# Mutating a minibinder against bacterial adenylate kinase

Target, bacterial adenylate kinase: MILILLGPPGAGKGTQAKLLSTELGIPHISTGDMFRDHKARGTEIGKQVQAIMDGGGLVTDDITNAMVKERLSRPDVAPGFILDGYPRTVVQAEYLDGLLRSLGRSIGRALSYEVAEELVVERISGRRSCPRCGAVYHVSQNPPRRAGYCDRDDAELVQREDDKPENVRKRMQEYGTKTEPLKRYYRDRGELTEVEGVGTPEGILAATKKVLGR

Starting binder: QDFDSEEEFYMMLRFALYEAYQDGDQAHVEAVEELMRQFGYEVRGPFGDYTEEEMEAMYNAWKASQ

Backbone model:
């Protein structure tokens, strides 16, 4: 089973990717993890990306697609896999379709985690972060032992400006606009399934399994 | 809540872009922007979705941790 995960920030997409990977016994694949793997192995792709970030490299064509192609050539993807953070554009989705077709495969579903704007606003605007250690809290859902202070180092917690409600709503609207072409691509192919991102992580996993026939 | 590895990677690219802008290195800016586009990220200048103050604070914290 080959799954594509779509969802805005705050929808719990990463949590669901991990839960599905464990539940289905298939690898969770993200472009960030692919880059870290290439870097750790000292590959030419990993060196190219690092050199570009450090100011010493030229951008070659199709770095992301090359990483995906290499990753999908490995034997551990034979039972299926979950793609998280790729594709992000219709051009990438078309490349992936061509690649999978050349391997005699196709995606099973593109899962779009749908969350009401007000719920995303609550999840993000309630975030508080320790500026010293990076620990993340939520004023109601994961509060620190002492309100306003980090459990690890007692530093005063901060709310990022971008986490304020009006900015969260703006980001949600921008995500919706930018993701719509990709959702349309998969919808037109009969491959898109929307999952409500409401409830506990376990409840959302159960809903996902139901729409997958599991 | 764990932040997913995509957010961490995006922020690494964002910090590289911010640094290139601060250095006035236009060739470096263009290279990082093209890399971000290849991964399907929105570039939106040196700050992305952050204010200048937020970006500077995050960059300085990240730099100190290197």
């Amino acid at each position: 089973m080959i799954l594509i995960l779509l969802g805005p920030p705050g929808a719990g997409k990463g949590t669901q990717a991990k839960l599905l990977s464990t539940e289905l016994g298939i690898p969770h694949i993200s472009t960030g993890d692919m880059f870290r793997d290439h870097k750790a192995r000292g590959t030419e792709i990993g060196k190219q990306v690092q050199a570009i970030m450090d100011g010493g490299g030229l951008v070659t064509d199709d770095i992301t697609n090359a990483m995906v192609k290499e990753r999908l050539s490995r034997p551990d993807v034979a039972p299926g896999f979950i793609l998280d953070g790729y594709p992000r554009t219709v051009v990438q989705a078309e490349y992936l379709d061509g690649l999978l077709r050349s391997l005699g495969r196709s995606i099973g579903r593109a899962l779009s985690y749908e969350v009401a704007e007000e719920l995303v606003v609550e999840r993000i605007s309630g975030r508080r972060s320790c500026p010293r250690c990076g620990a993340v809290y939520h004023v109601s859902q994961n509060p620190p032992r002492r309100a306003g202070y980090c459990d690890r180092d007692d530093a005063e917690l901060v709310q990022r400006e971008d986490d304020k409600p009006e900015n969260v709503r703006k980001r949600m609207q921008e995500y919706g606009t930018k993701t719509e072409p990709l959702k349309r691509y998969y919808r037109d192919r009969g491959e898109l399934t929307e999952v409500e991102g409401v409830g506990t992580p376990e409840g959302i996993l159960a809903a996902t399994k139901k729409v997958l026939g599991r | 809540q764990d932040f997913d590895s995509e957010e961490e990677f995006y922020m690494m690219l964002r910090f590289a872009l911010y640094e290139a802008y601060q250095d006035g290195d236009q060739a470096h800016v263009e290279a990082v922007e093209e890399l971000m586009r290849q991964f399907g990220y929105e570039v939106r200048g040196p700050f992305g979705d952050y204010t200048e103050e937020e970006m500077e604070a995050m960059y300085n914290a990240w730099k100190a941790s290197q």

All structures and binding changes here are computed rather than measured, with each variant judged by how a structure prediction model scores its interface.

## 1. Q38→L + G40→H

In the starting binder, our first template, Q38 on helix 2 lies against target V59 and hydrogen-bonds to T60, I63, T64 and Q92. Binder G40, in the following loop, grazes target R88, T89 and Q92.

The mutant is far inferior by the score and is dropped. L38 rests on target D61 and I63 without those hydrogen bonds, while H40 meets R88 and T89. Lost polar anchoring or crowding at the former glycine could be responsible.

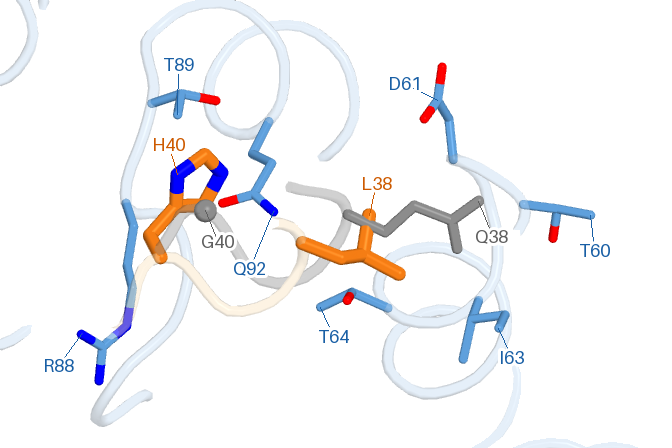
Q38→L + G40→H near target I63, T64, R88 and T89, with old side chains gray, new ones orange and target residues blue. In every panel, a dashed line is a polar contact in that particular model; some don't hold up in repeat predictions, and the text doesn't count them.

## 2. A31→F + G40→Y

Binder A31 on helix 2 lightly touches target I52, G57 and V59, and G40 sits beside target R88 and T89.

These mutations are predicted to impair binding severely, so the template stays. The mutant cannot be placed reliably, perhaps because one or both aromatic rings lack room.

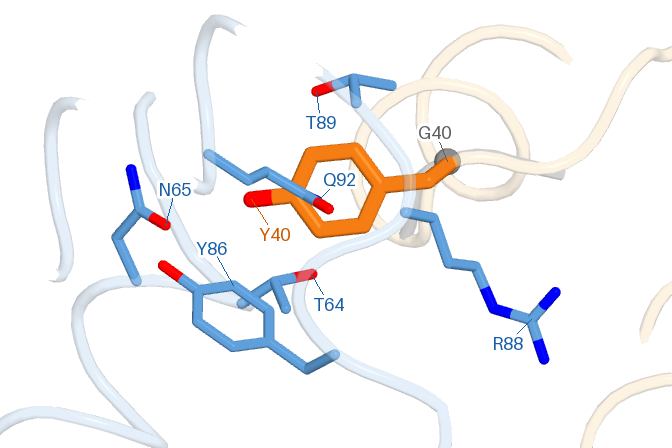
G40→Y, overlaid on the template's pose, near target T64, R88, T89 and Q92.

## 3. E6→R + E8→D

On binder helix 1, E6 hydrogen-bonds to target T31 and G32 and forms a salt bridge with R88. Binder E8 pairs with target R36.

By the score, this mutant is far inferior, and it is discarded. R6 finds no stable partner, and D8 hardly reaches R36. A long, positive side chain probably fits poorly beside target R88.

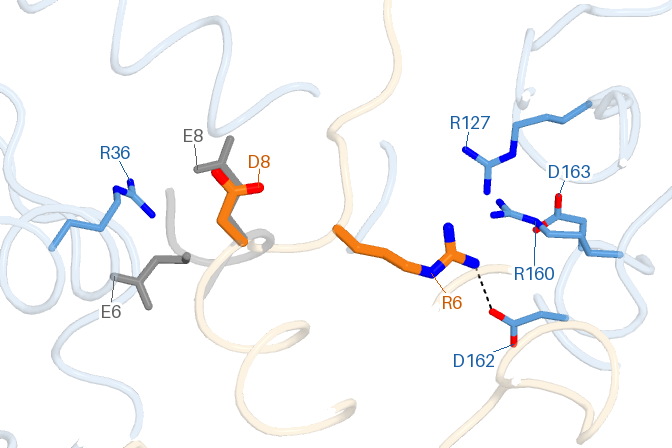
E6→R + E8→D near target R36, R127 and R160, with the template overlaid on the new pose.

## 4. M12→K + L13→K

Both helix 1 residues lean on target M53, and binder M12 also touches target F35.

Predicted binding is greatly impaired, and neither lysine is kept. No reliable pose emerges, plausibly because burying charges against this hydrophobic patch strips them of water without compensation.

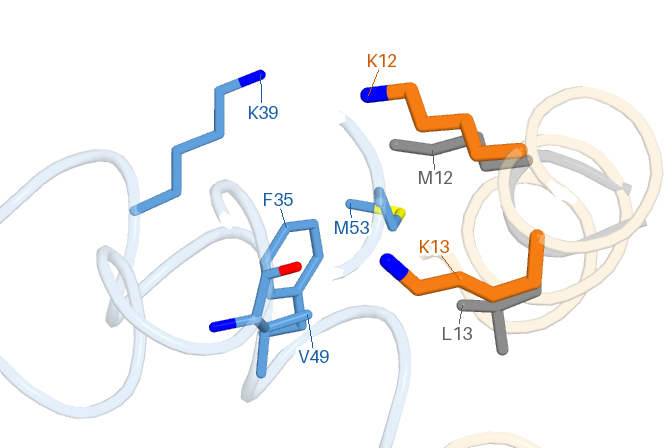
M12→K + L13→K, overlaid on the template's pose, near target F35 and M53.

## 5. E19→R + Q38→N

Binder E19 on helix 1 has no lasting contact, while Q38 hydrogen-bonds along the target's T60–T64 stretch.

The mutant is superior by the score and becomes the template. R19 forms a salt bridge with target D54 and bonds to the M53 backbone. N38 retains bonds to target I63, T64 and Q92 and adds another to T64. The shorter amide may fit better, though either mutation could supply the gain.

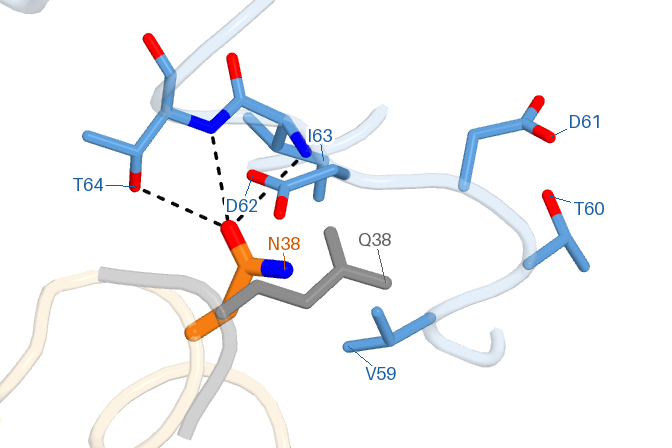
Q38→N beside target D62, I63 and T64.

## 6. F39→H + W62→Q

Binder F39 on helix 2 nestles against target T64 and M67. Binder W62 on helix 3 makes no consistent contact.

The pair is predicted to impair binding sharply and is rejected. H39 hydrogen-bonds to T64 but leaves M67, suggesting that this site prefers a nonpolar ring. Q62 also has no partner, although removing tryptophan might disturb the binder's fold.

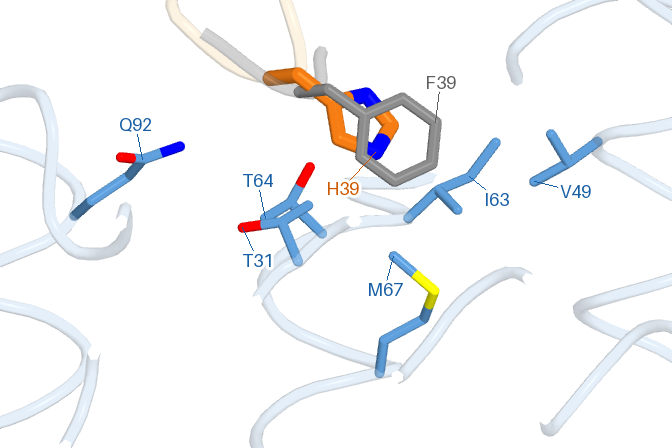
F39→H among target T31, T64 and M67.

## 7. D2→E + Y50→H

In the binder's loops, D2 brushes target T15 and Y50 rests on target R160.

The score is essentially unchanged, and the template stays. E2 has no partner, H50 hydrogen-bonds to target D162, and binder D49 gains a salt bridge with target R171. These exchanges seem to offer no net benefit.

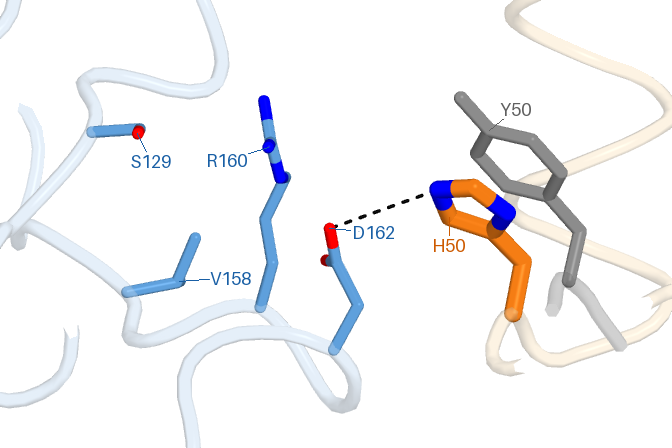
Y50→H near target R160 and D162.

## 8. F9→V + F15→M

On binder helix 1, F9 covers target G32 and F35, whereas F15 has no regular target contact.

This mutant is inferior by the score and is set aside. V9 only skims G32, M15 stays unengaged, and binder E6 loses contacts with target S30 and T31. Valine is probably too small to replace the ring.

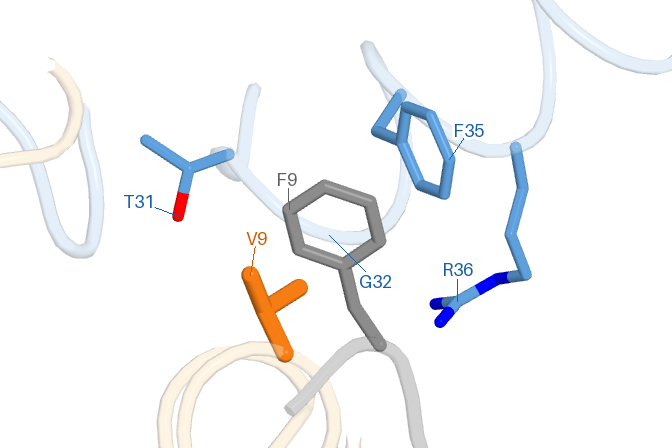
F9→V beside target G32 and F35.

## 9. D49→F + A57→R

Binder loop residue D49 scarcely reaches target D162 and R171, and A57 on helix 3 has no stable contact.

The mutations are predicted to improve binding, and both enter the template. F49 lies against target K170, R171 and E174, likely using the nonpolar stems of these charged side chains. R57 forms a salt bridge with target E161, which binder M58 now touches too. Either new attachment could explain the gain.

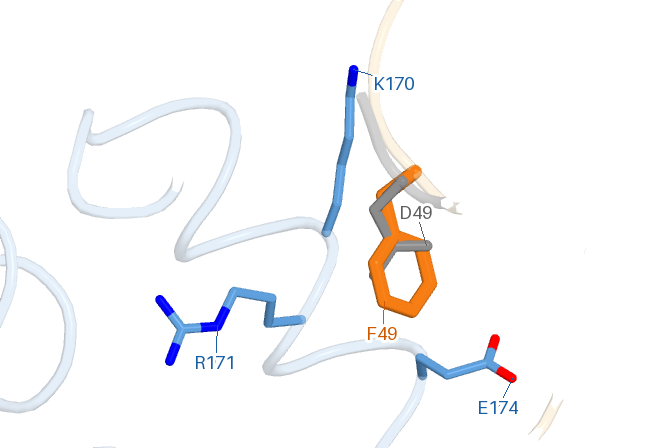
D49→F against target K170, R171 and E174, with the previous template overlaid on the new pose.

## 10. A16→Q + R44→A

Binder A16 on helix 1 sits against target M53, and loop residue R44 pairs with target E174.

The result is inferior by the score, so neither mutation stays. Q16 keeps only faint contact with M53, A44 loses E174, and binder M12 leaves target F35. Glutamine may unsettle the hydrophobic patch, though the lost arginine could also matter.

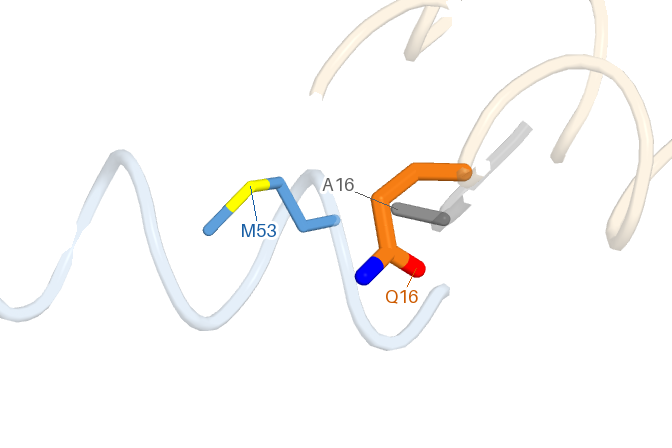
A16→Q beside target M53.

## 11. D4→N + E6→N

Binder loop residue D4 pairs with target K13 but lies near the like-charged D84. Binder E6 hydrogen-bonds to target S30, T31 and G32 and pairs with R88.

Predicted binding is about the same, and the template is retained. N4 disengages, while N6 hydrogen-bonds to target T31, G32 and D84. These bonds and reduced repulsion may offset the missing salt bridges.

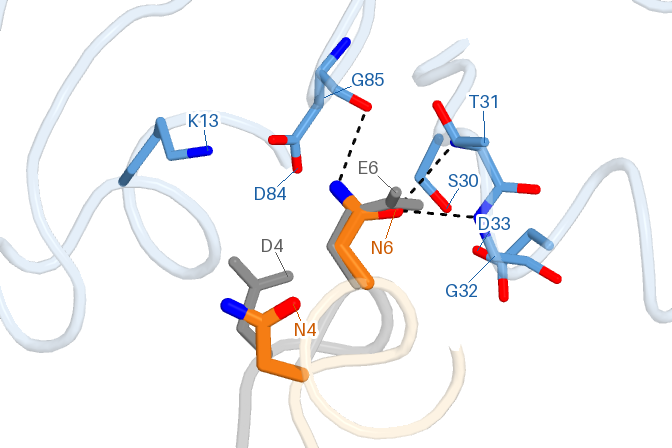
D4→N + E6→N near target K13, T31, G32 and D84.

## 12. E8→S + N38→D + F39→Y

Binder E8 currently has no firm contact. N38 hydrogen-bonds around target D61–T64, and F39 touches target T31, T64 and M67.

The triple mutant is far inferior by the score and is dropped. S8 grazes target R36. D38 keeps most of the bonds but brings negative charge beside target D62, and Y39 loses M67. Repulsion and a hydroxyl in a nonpolar site are both plausible causes.

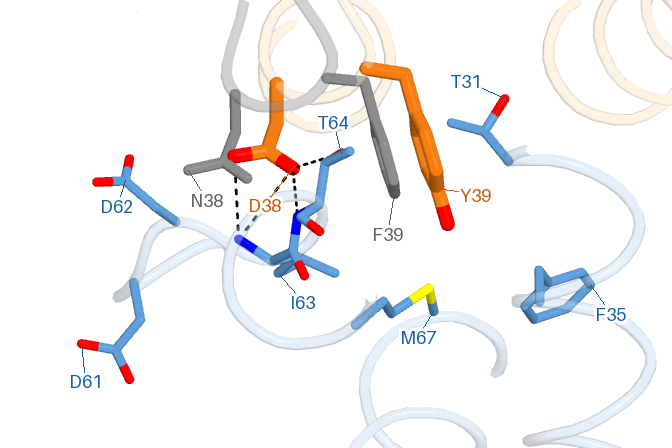
N38→D + F39→Y near target D62, T64 and M67.

## 13. S5→Q + G40→E

Binder S5 on helix 1 lightly touches target S30, D33 and R36, as G40 does target R88, T89 and Q92.

A large impairment of binding is predicted, leaving the template unchanged. Q5 remains marginal, E40 presses on R88 and T89, and binder N38 loses its backbone bond to Q92. Every replacement of G40 so far accompanies a steep decline, suggesting limited room, although none is tested alone.

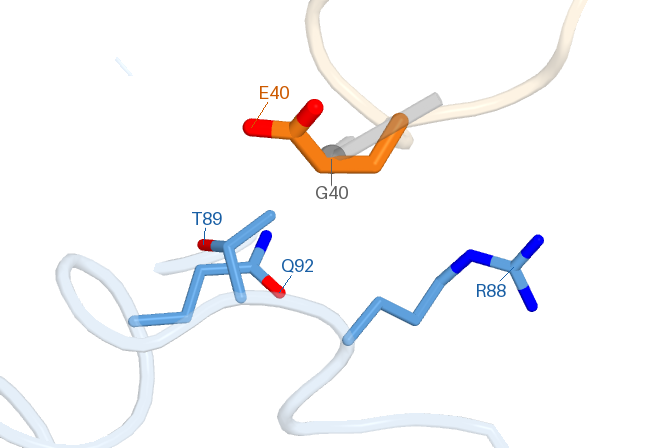
G40→E beside target R88, T89 and Q92.

## 14. E8→Q + R19→I

In the current template's model, neither of these helix 1 residues holds a persistent target contact.

The mutant is inferior by the score and is not kept. Q8 and I19 are equally unengaged, so the contacts do not explain the result.

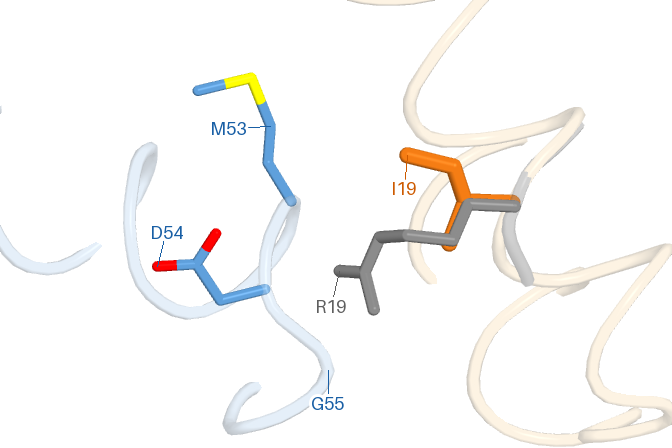
R19→I near target M53, D54 and G55.

## 15. S5→D + E6→D + R44→Q

Binder S5 skims target S30, D33 and R36. E6 bonds to target S30–G32 and R88, and R44 pairs with target E174.

Together the mutations are predicted to improve binding, giving a new template. D5 hydrogen-bonds to S30 and forms a salt bridge with R36, despite nearby D33. D6 gives up its hydrogen bonds but keeps the R88 bridge, and Q44 hydrogen-bonds to E174. The neighboring aspartates may suit the two target arginines, but no mutation's share is isolated.

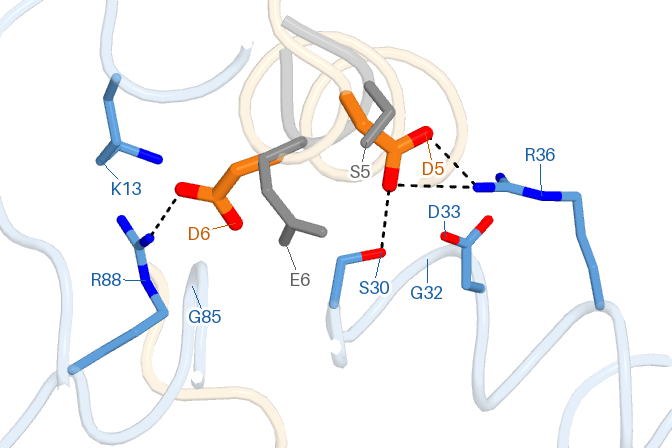
S5→D + E6→D near target S30, R36, G85 and R88.

## 16. D5→W + E34→R

Binder D5 engages target S30 and R36, while E34 on helix 2 rests on target V59.

By the score the mutant is inferior, and the template stands. R34 still touches V59. W5 lies against target H28, D33 and R36 without the former polar bonds, and binder D4 loses target K13. Those losses probably outweigh the added packing.

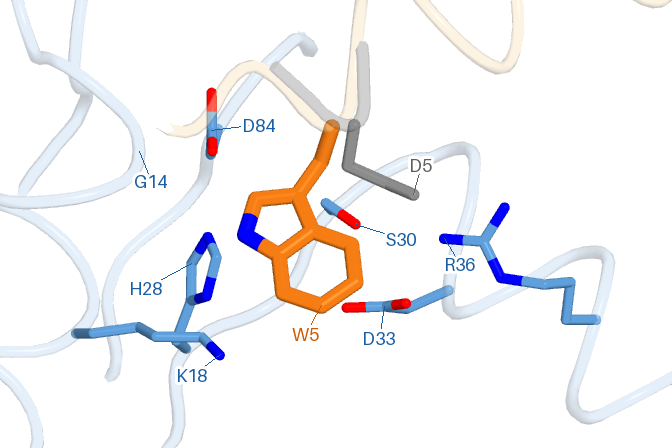
D5→W near target H28, S30, D33 and R36.

## 17. D4→Y + Y50→F

Binder D4 pairs with target K13, and Y50 now lies on target D162 and N167.

The mutations are predicted to impair binding and are discarded. F50 preserves both contacts, but Y4 turns to target R127 and V136, and binder D5 loses its bonds to target S30 and R36. Disruption of this polar network is the likelier cause.

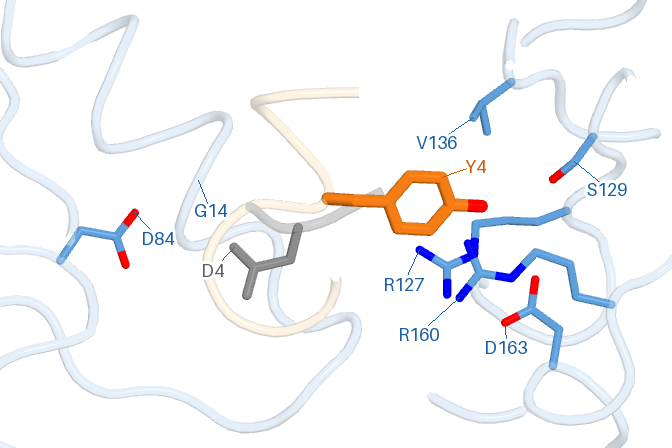
D4→Y near target D84, R127 and V136.

## What the target wants from a binder

The best design is mutant 15, far superior to the start by the score and with a confidently predicted interface. It carries S5→D + E6→D + E19→R + Q38→N + R44→Q + D49→F + A57→R.

Final sequence: QDFDDDEEFYMMLRFALYRAYQDGDQAHVEAVEELMRNFGYEVQGPFGFYTEEEMERMYNAWKASQ

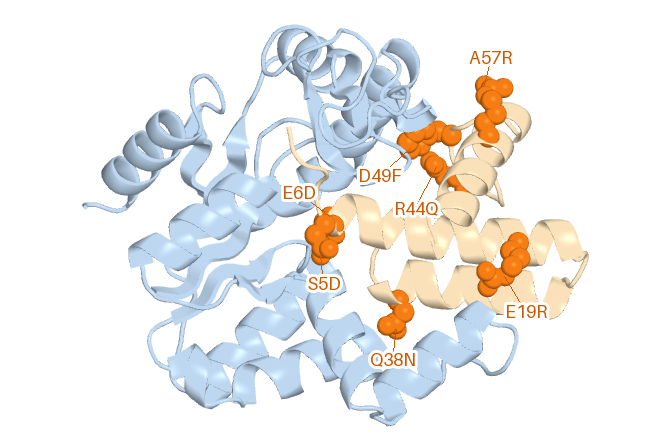
The final complex, with the target pale blue, the binder pale orange and side chains that differ from the start as orange spheres.

The predictions favor a nonpolar core: binder F9, M12, L13 and A16 over target F35 and M53, and binder F39 against target T31, T64 and M67.

Around it, they favor short polar or acidic residues at binder positions 4–6, facing target K13, S30, R36 and R88, and a neutral amide at 38 for target I63 and T64. At the edges, the favored design has arginines at 19 and 57 opposite target D54 and E161, and an aromatic ring at 49 along target K170, R171 and E174.

They disfavor charged or polar residues in the core, a small side chain at 9, bulky rings at 4, 5 or 31, arginine at 6, leucine or aspartate at 38, and replacing glycine at 40. Because every mutant combines mutations, each preference remains an inference.